Minibinder edits at a helix-and-loop site on a DUF1993 protein

The site on this DUF1993 domain-containing protein poses a mixed chemical problem. Acidic and basic side chains lie among nonpolar groups, and its loops expose backbone that can form hydrogen bonds. A binder must cover the nonpolar surface without stranding the polar groups. All structures and binding changes here come from computational prediction, and none is a laboratory measurement.

Target sequence: MAISLYDASIPSYIQALGAASAILKKAETWAAERKIDASVLINARLAPDMLPLKRQIQIATDGAKGVGARLSQSENPRYEDNEETFDDLQARIAKTVAFLKGLDKAAFDGSETRPISLQLGPNKVEFPTGTAYVTGFATANFFFHIAATYMILRENGLDIGKRDYIGAQL

Starting binder sequence: DEDVDSMSDEELYTEAGKKMERAIRLYRKAKSIGKDITELYLDAWIKYRAYKRRALEGDTKAARKAFRKMREYLREFKEAIKNQ

The two are predicted to dock like this:
């Protein structure tokens, strides 16, 4: 059976978002047990010019829902970037996963060869095909931010490892 | 320093993170930052990371020393930005 762009993207994004949710739950517990203000983790950075934890989750969820919406030609949900708590981040992940799970796999048919356009900051970026969009940019960008989420929290002392990042039973 | 010595390890961890995040936001908003101001800012970041490492290792004496150095760099940084 040939791999569709749905099968090459959506299930793995859902799995990674679930893993991120579990890691965030461990972070919330870790901070509460140590009486550390949660905002220290929510705003933590791996480097001073890198984005804080909350922005990592915001961008990862936008990337995942963007792939889903663009490849299925569905309306891309509009999220505000106003999360300040672990509960806020969990809610954002949950609604993103729900959106992705609601997509019809058949709606992705033809996306492999269809041009994709998206706004990246001030620039509009065009990909000649959905395959180029997914394999050349979107998946790498999504996992960059999931990995950054993991790394920021690991650097702050959470007892998490590669298995937590992957989220599958390996 | 007496106020650092009176804070719990948990309070210091929170305080260090908040102080450094405030400095990051101030630095990113500033225009035309001089090299010496940037060096103070980056030195503070280095001490913040040293603080976190020492704190997580349970070396409270070294952690508090790093916290004091971070705070000193942040104070000089904030003063330098204010006078810019």
């Amino acid at each position: 059976m040939a791999i569709s762009l749905y099968d090459a993207s959506i299930p793995s994004y859902i799995q990674a978002l679930g893993a991120a949710s579990a890691i965030l739950k461990k972070a919330e517990t870790w901070a509460a047990e140590r009486k550390i203000d949660a905002s220290v983790l929510i705003n933590a950075r791996l480097a001073p010019d890198m984005l804080p934890l909350k922005r990592q989750i915001q961008i990862a969820t936008d990337g995942a829902k963007g792939v889903g919406a663009r490849l299925s030609q569905s309306e891309n949900p509009r999220y505000e970037d106003n999360e300040e708590t672990f509960d806020d981040l969990q809610a954002r992940i949950a609604k993103t996963v729900a959106f992705l799970k609601g997509l019809d796999k058949a709606a992705f048919d033809g996306s492999e060869t269809r041009p994709i356009s998206l706004q990246l900051g001030p620039n509009k970026v065009e990909f000649p095909t959905g395959t180029a969009y997914v394999t050349g940019f979107a998946t790498a960008n999504f996992f960059f931010h999931i990995a950054a989420t993991y790394m920021i929290l690991r650097e702050n002392g959470l007892d998490i490892g590669k298995r937590d990042y992957i989220g599958a039973q390996l | 320093d007496e106020d650092v010595d009176s804070m719990s390890d948990e309070e210091l961890y929170t305080e260090a993170g908040k102080k450094m995040e405030r400095a990051i936001r101030l630095y990113r908003k500033a225009k035309s930052i001089g090299k010496d101001i940037t060096e103070l800012y980056l030195d503070a970041w280095i001490k913040y990371r040293a603080y976190k490492r020492r704190a997580l290792e349970g070396d409270t004496k070294a952690a508090r020393k790093a916290f004091r150095k971070m705070r000193e760099y942040l104070r000089e940084f904030k003063e330098a930005i204010k006078n810019q």

The 84-residue minibinder faces the target with its second and third helices. Each mutant is compared with the template, the best design up to that point, which is initially the starting binder.

Incorporating Y13→F is predicted to reduce affinity sharply. In helix 2, binder Y13 lies against target W30 and I36 and hydrogen-bonds to both the backbone and side chain of N156. Phenylalanine, lacking the hydroxyl, touches only I36 and V40. Contacts with target N43, L46 and P48 also lapse elsewhere, suggesting that the hydroxyl helps seat this template.

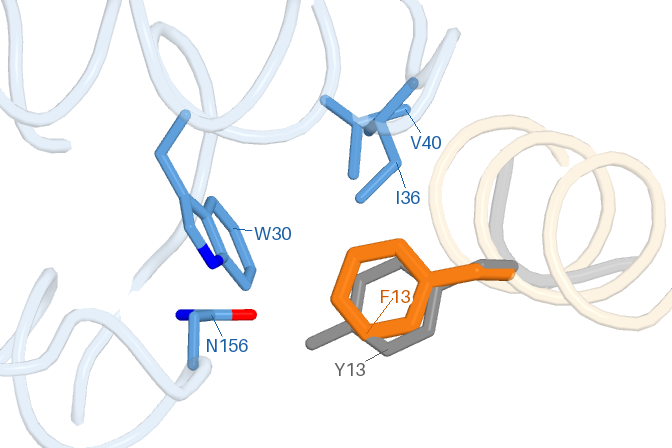
Y13→F beside target W30, I36, V40 and N156, with the old side chain gray, the new one orange and the target blue. Each close-up shows one of several predicted models, with close polar atoms joined by dashes; the discussion ignores those that don't recur across predictions.

With T14→N + W45→H, the design is likely a far poorer binder than the template. In helix 2, N14 keeps threonine's hydrogen bond to the target D37 backbone and adds one to that of K35, but leaves V40. In helix 3, H45 trades tryptophan's broad cover of target L46, A47 and P48 for a hydrogen bond to the L46 backbone. Binder E21 also loses its salt bridge to target R45. Reduced nonpolar cover is a plausible cause, though neither edit is isolated.

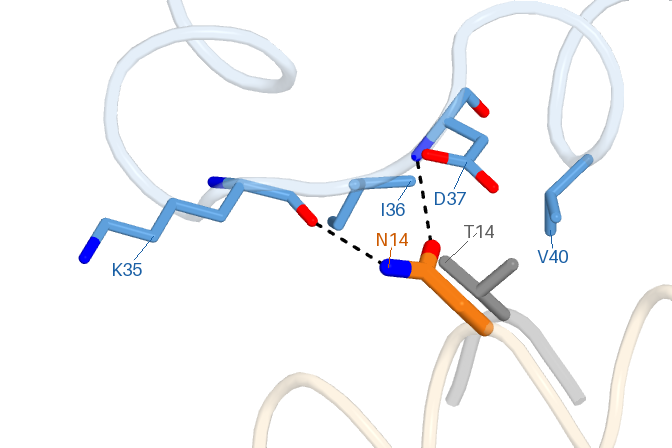
T14→N with target K35, I36, D37 and V40.

The E10→D + T14→D mutant is set against the template, and its predicted binding is far inferior. D10, in helix 2, gains a salt bridge to target R34, which glutamate only touched. D14 retains the backbone hydrogen bond but loses threonine's packing against target D37 and V40. Placing a carboxylate beside acidic D37 may cost more than the new bridge returns.

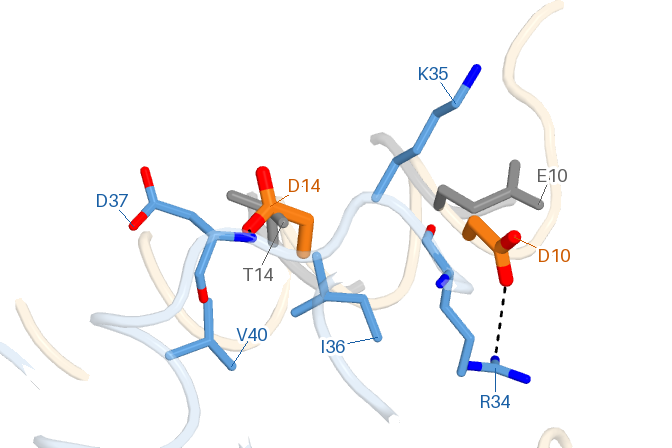
E10→D + T14→D with target R34, K35, I36, D37 and V40.

Relative to the template, Y13→D + L56→M makes the modelled interaction much weaker. The edits remove the tyrosine ring and the helix 3 leucine that meets target N156 and G157. The mutant cannot be placed reliably on the target, so its contacts are unknown, although a short, charged aspartate seems a poor substitute beside target W30 and I36.

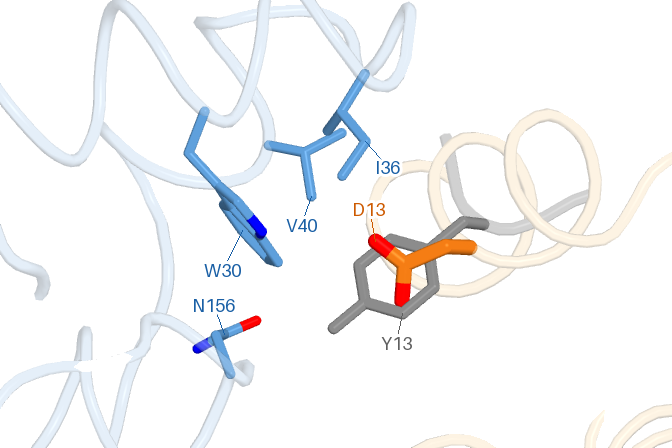
Y13→D with target W30, I36, V40 and N156.

Incorporating I46→Y is expected to boost affinity, and this mutant becomes the template. Neither residue at this helix 3 position touches the target consistently, so the contacts do not explain the gain.

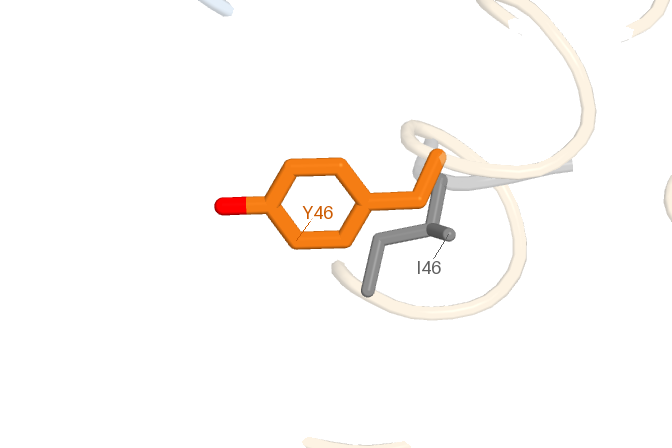
I46→Y, with no target residue near enough to be drawn.

With I24→V + Y41→L, the design is likely a better binder than the template, and both edits are carried forward. V24 in helix 2 still meets target R45 and P48, and L41 in helix 3 still meets P48. Smaller nonpolar side chains may fit more easily around the rigid proline, but the unchanged partners offer no direct evidence.

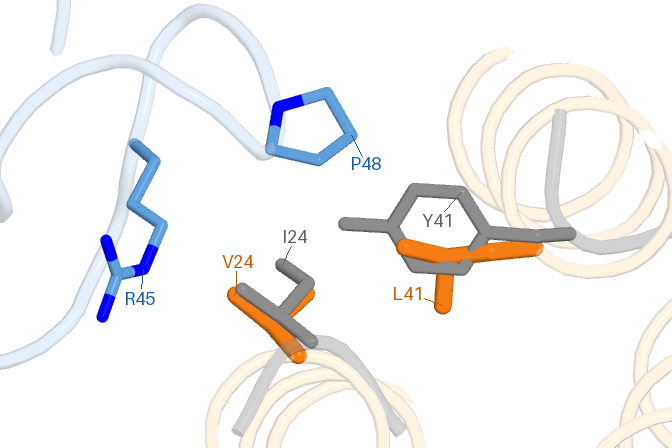
I24→V + Y41→L with target R45 and P48.

When the R28→K mutant is set against the template, its computed binding is essentially indistinguishable, so R28 stays. Either residue at this helix 2 position puts a positive charge near target R45, presumably leaving any repulsion unrelieved.

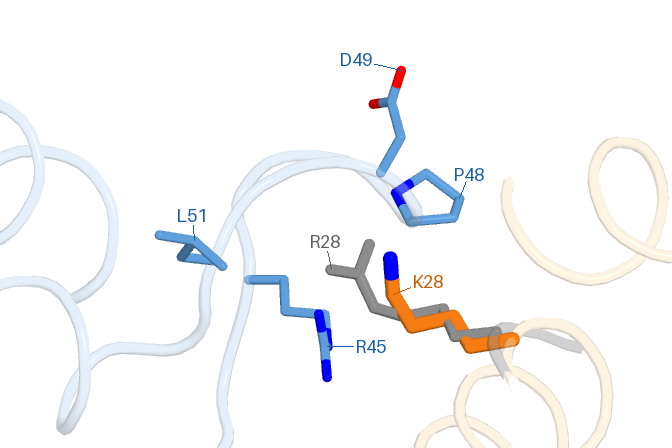
R28→K with target R45, P48, D49 and L51.

Relative to the template, R25→T + K52→N makes the predicted interaction much weaker. In helix 2, T25 withdraws a positive charge from near target R45 and K54 but forfeits arginine's hydrogen bond to N43. In helix 3, N52 gives up lysine's salt bridge to target E155 and only grazes N156. Binder Y13 also slips off target W30. The lost polar links appear to outweigh any relief from repulsion.

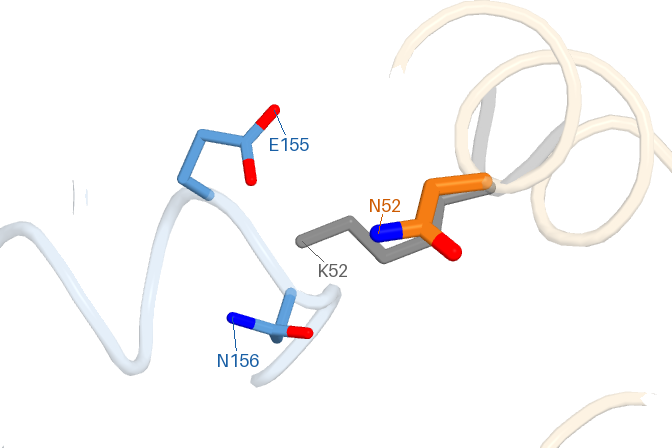
K52→N with target E155 and N156.

Incorporating E10→T + L56→F is predicted to reduce affinity. In this template, E10 touches target K35, and L56 touches W30 and G157. Threonine reaches R34 as well as K35, whereas phenylalanine keeps only G157. The flat ring may fit beside W30 less well than branched leucine, though either edit could be responsible.

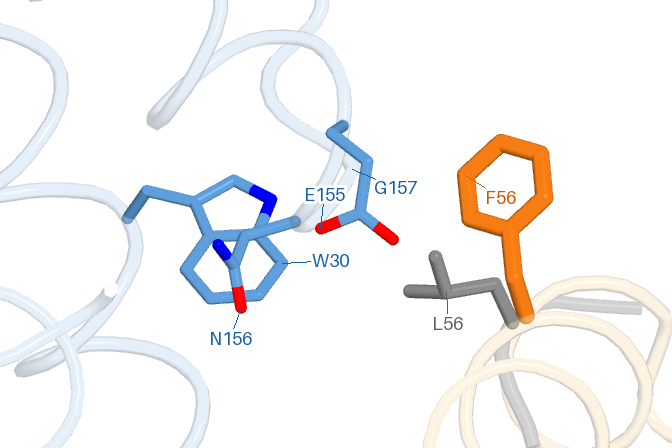
L56→F with target W30, E155, N156 and G157.

With E10→P + L42→W, the design is likely a better binder than the template and replaces it. P10 maintains the contact with target K35, and W42 in helix 3 maintains leucine's contact with P48. Proline may steady the start of helix 2, and an indole offers a broad face to a proline ring, but the gain cannot be assigned to either.

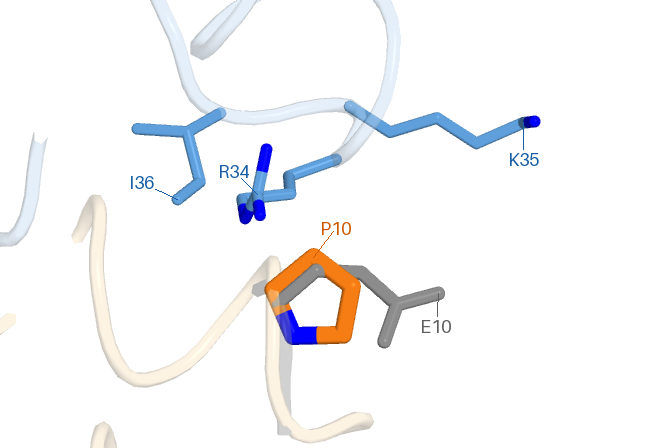
E10→P with target R34, K35 and I36.

Set against the template, the P10→Y + W45→V mutant shows inferior predicted binding. Y10 adds a contact with target R34. Binder W45 had spanned target R45 through P48, whereas valine reaches only P48. Neighboring binder residues pick up contacts along that loop, apparently too little to compensate, although removing proline may also matter.

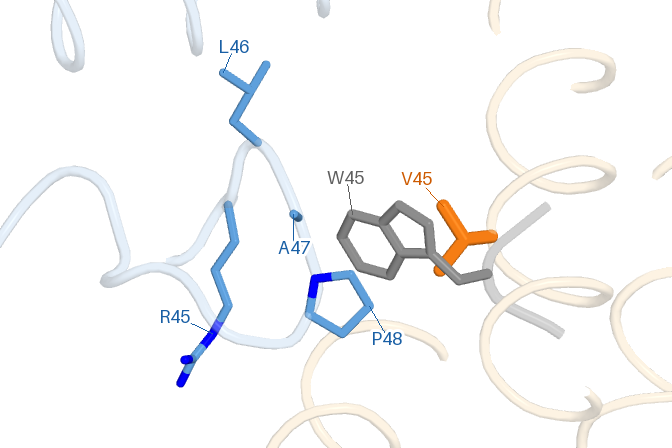
W45→V with target R45, L46, A47 and P48.

Relative to the template, V24→P + L56→M makes the computed interaction weaker. P24 still meets target R45 and P48, but a proline within a helix lacks a backbone hydrogen-bond donor and may distort it. M56, like phenylalanine earlier, retains target G157 and loses W30. Either effect could explain the decline.

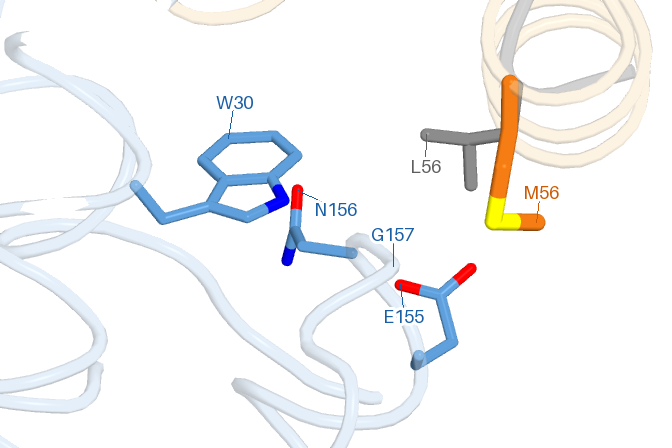
L56→M with target W30, E155, N156 and G157.

Incorporating T14→N alone is expected to leave affinity about the same, and the template stands. Asparagine preserves the hydrogen bond to the target D37 backbone and the V40 contact, and adds bonds to the K35 backbone and D37 side chain. Binder Y13 loses target W30, perhaps offsetting these additions. This tolerance points toward W45→H as the earlier liability, though the template has since changed.

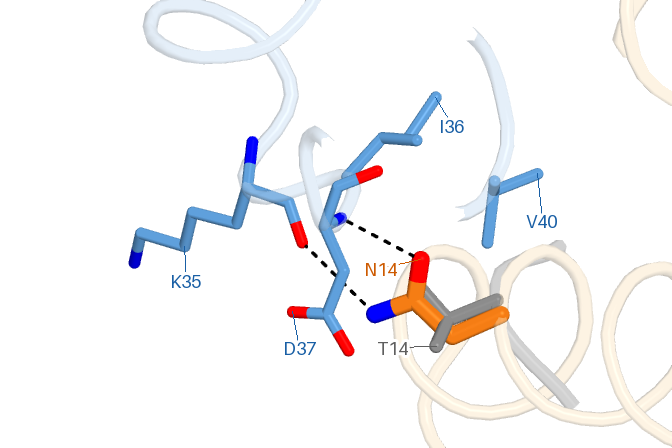
T14→N with target K35, I36, D37 and V40.

With Y13→F, the design is now likely on par with the template, which keeps tyrosine. Phenylalanine again loses target W30 and the hydrogen bonds to N156 while touching I36 and V40. This time binder K52 bonds to N156, and R28 to the target D49 backbone. The hydroxyl's value therefore seems to depend on the rest of the interface.

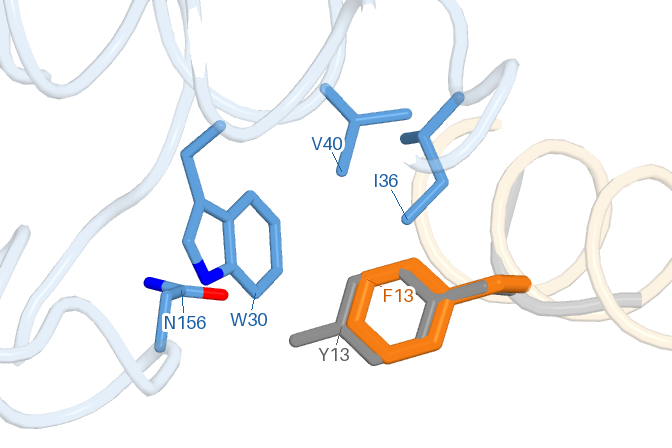
Y13→F with target W30, I36, V40 and N156.

Set against the template, the T14→I mutant has far inferior predicted binding and is dropped. Isoleucine touches target I36, D37 and V40 but cannot hydrogen-bond to the D37 backbone, and binder K18 loses its salt bridge to D37. With the asparagine and aspartate results, this suggests that position 14 needs an uncharged hydrogen-bonding group.

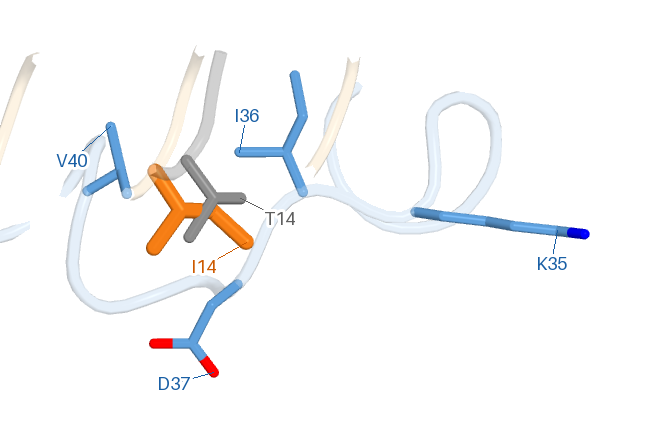
T14→I with target K35, I36, D37 and V40.

The best design combines E10→P + I24→V + Y41→L + L42→W + I46→Y. It is predicted to bind far better than the starting binder, with a confidently modelled interface.

Final binder sequence: DEDVDSMSDPELYTEAGKKMERAVRLYRKAKSIGKDITELLWDAWYKYRAYKRRALEGDTKAARKAFRKMREYLREFKEAIKNQ

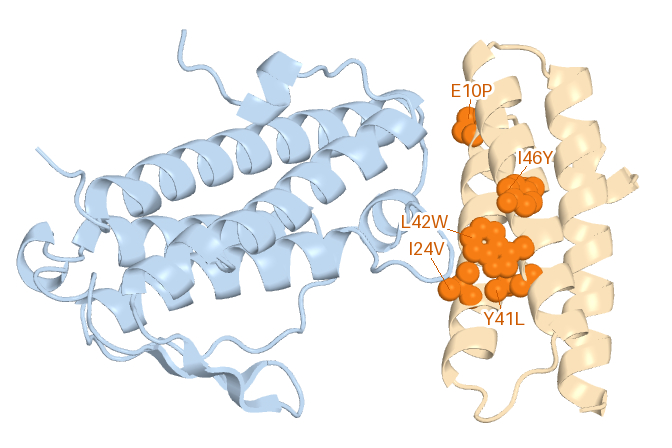
The final complex, with the target pale blue, the binder pale orange and side chains that differ from the start as orange spheres.

For this target, the predictions favor nonpolar cover of the loop around P48, supplied by compact side chains at binder positions 24 and 41 and tryptophans at 42 and 45. Near target W30 and I36 they favor an aromatic residue at 13, most dependably tyrosine, and leucine at 56. Position 14 suits threonine or asparagine, which bond to the target D37 backbone. The final model also pairs binder K18 with target D37, E21 with R45, and R49 and K52 with E155. P10 and Y46 accompany gains for uncertain reasons.

The clearest edit to avoid is a purely nonpolar residue at 14. On the weaker evidence of paired edits, the predictions also disfavor aspartate at 13 or 14, proline at 24, smaller residues at 45, replacing L56, and removing R25 and K52 together.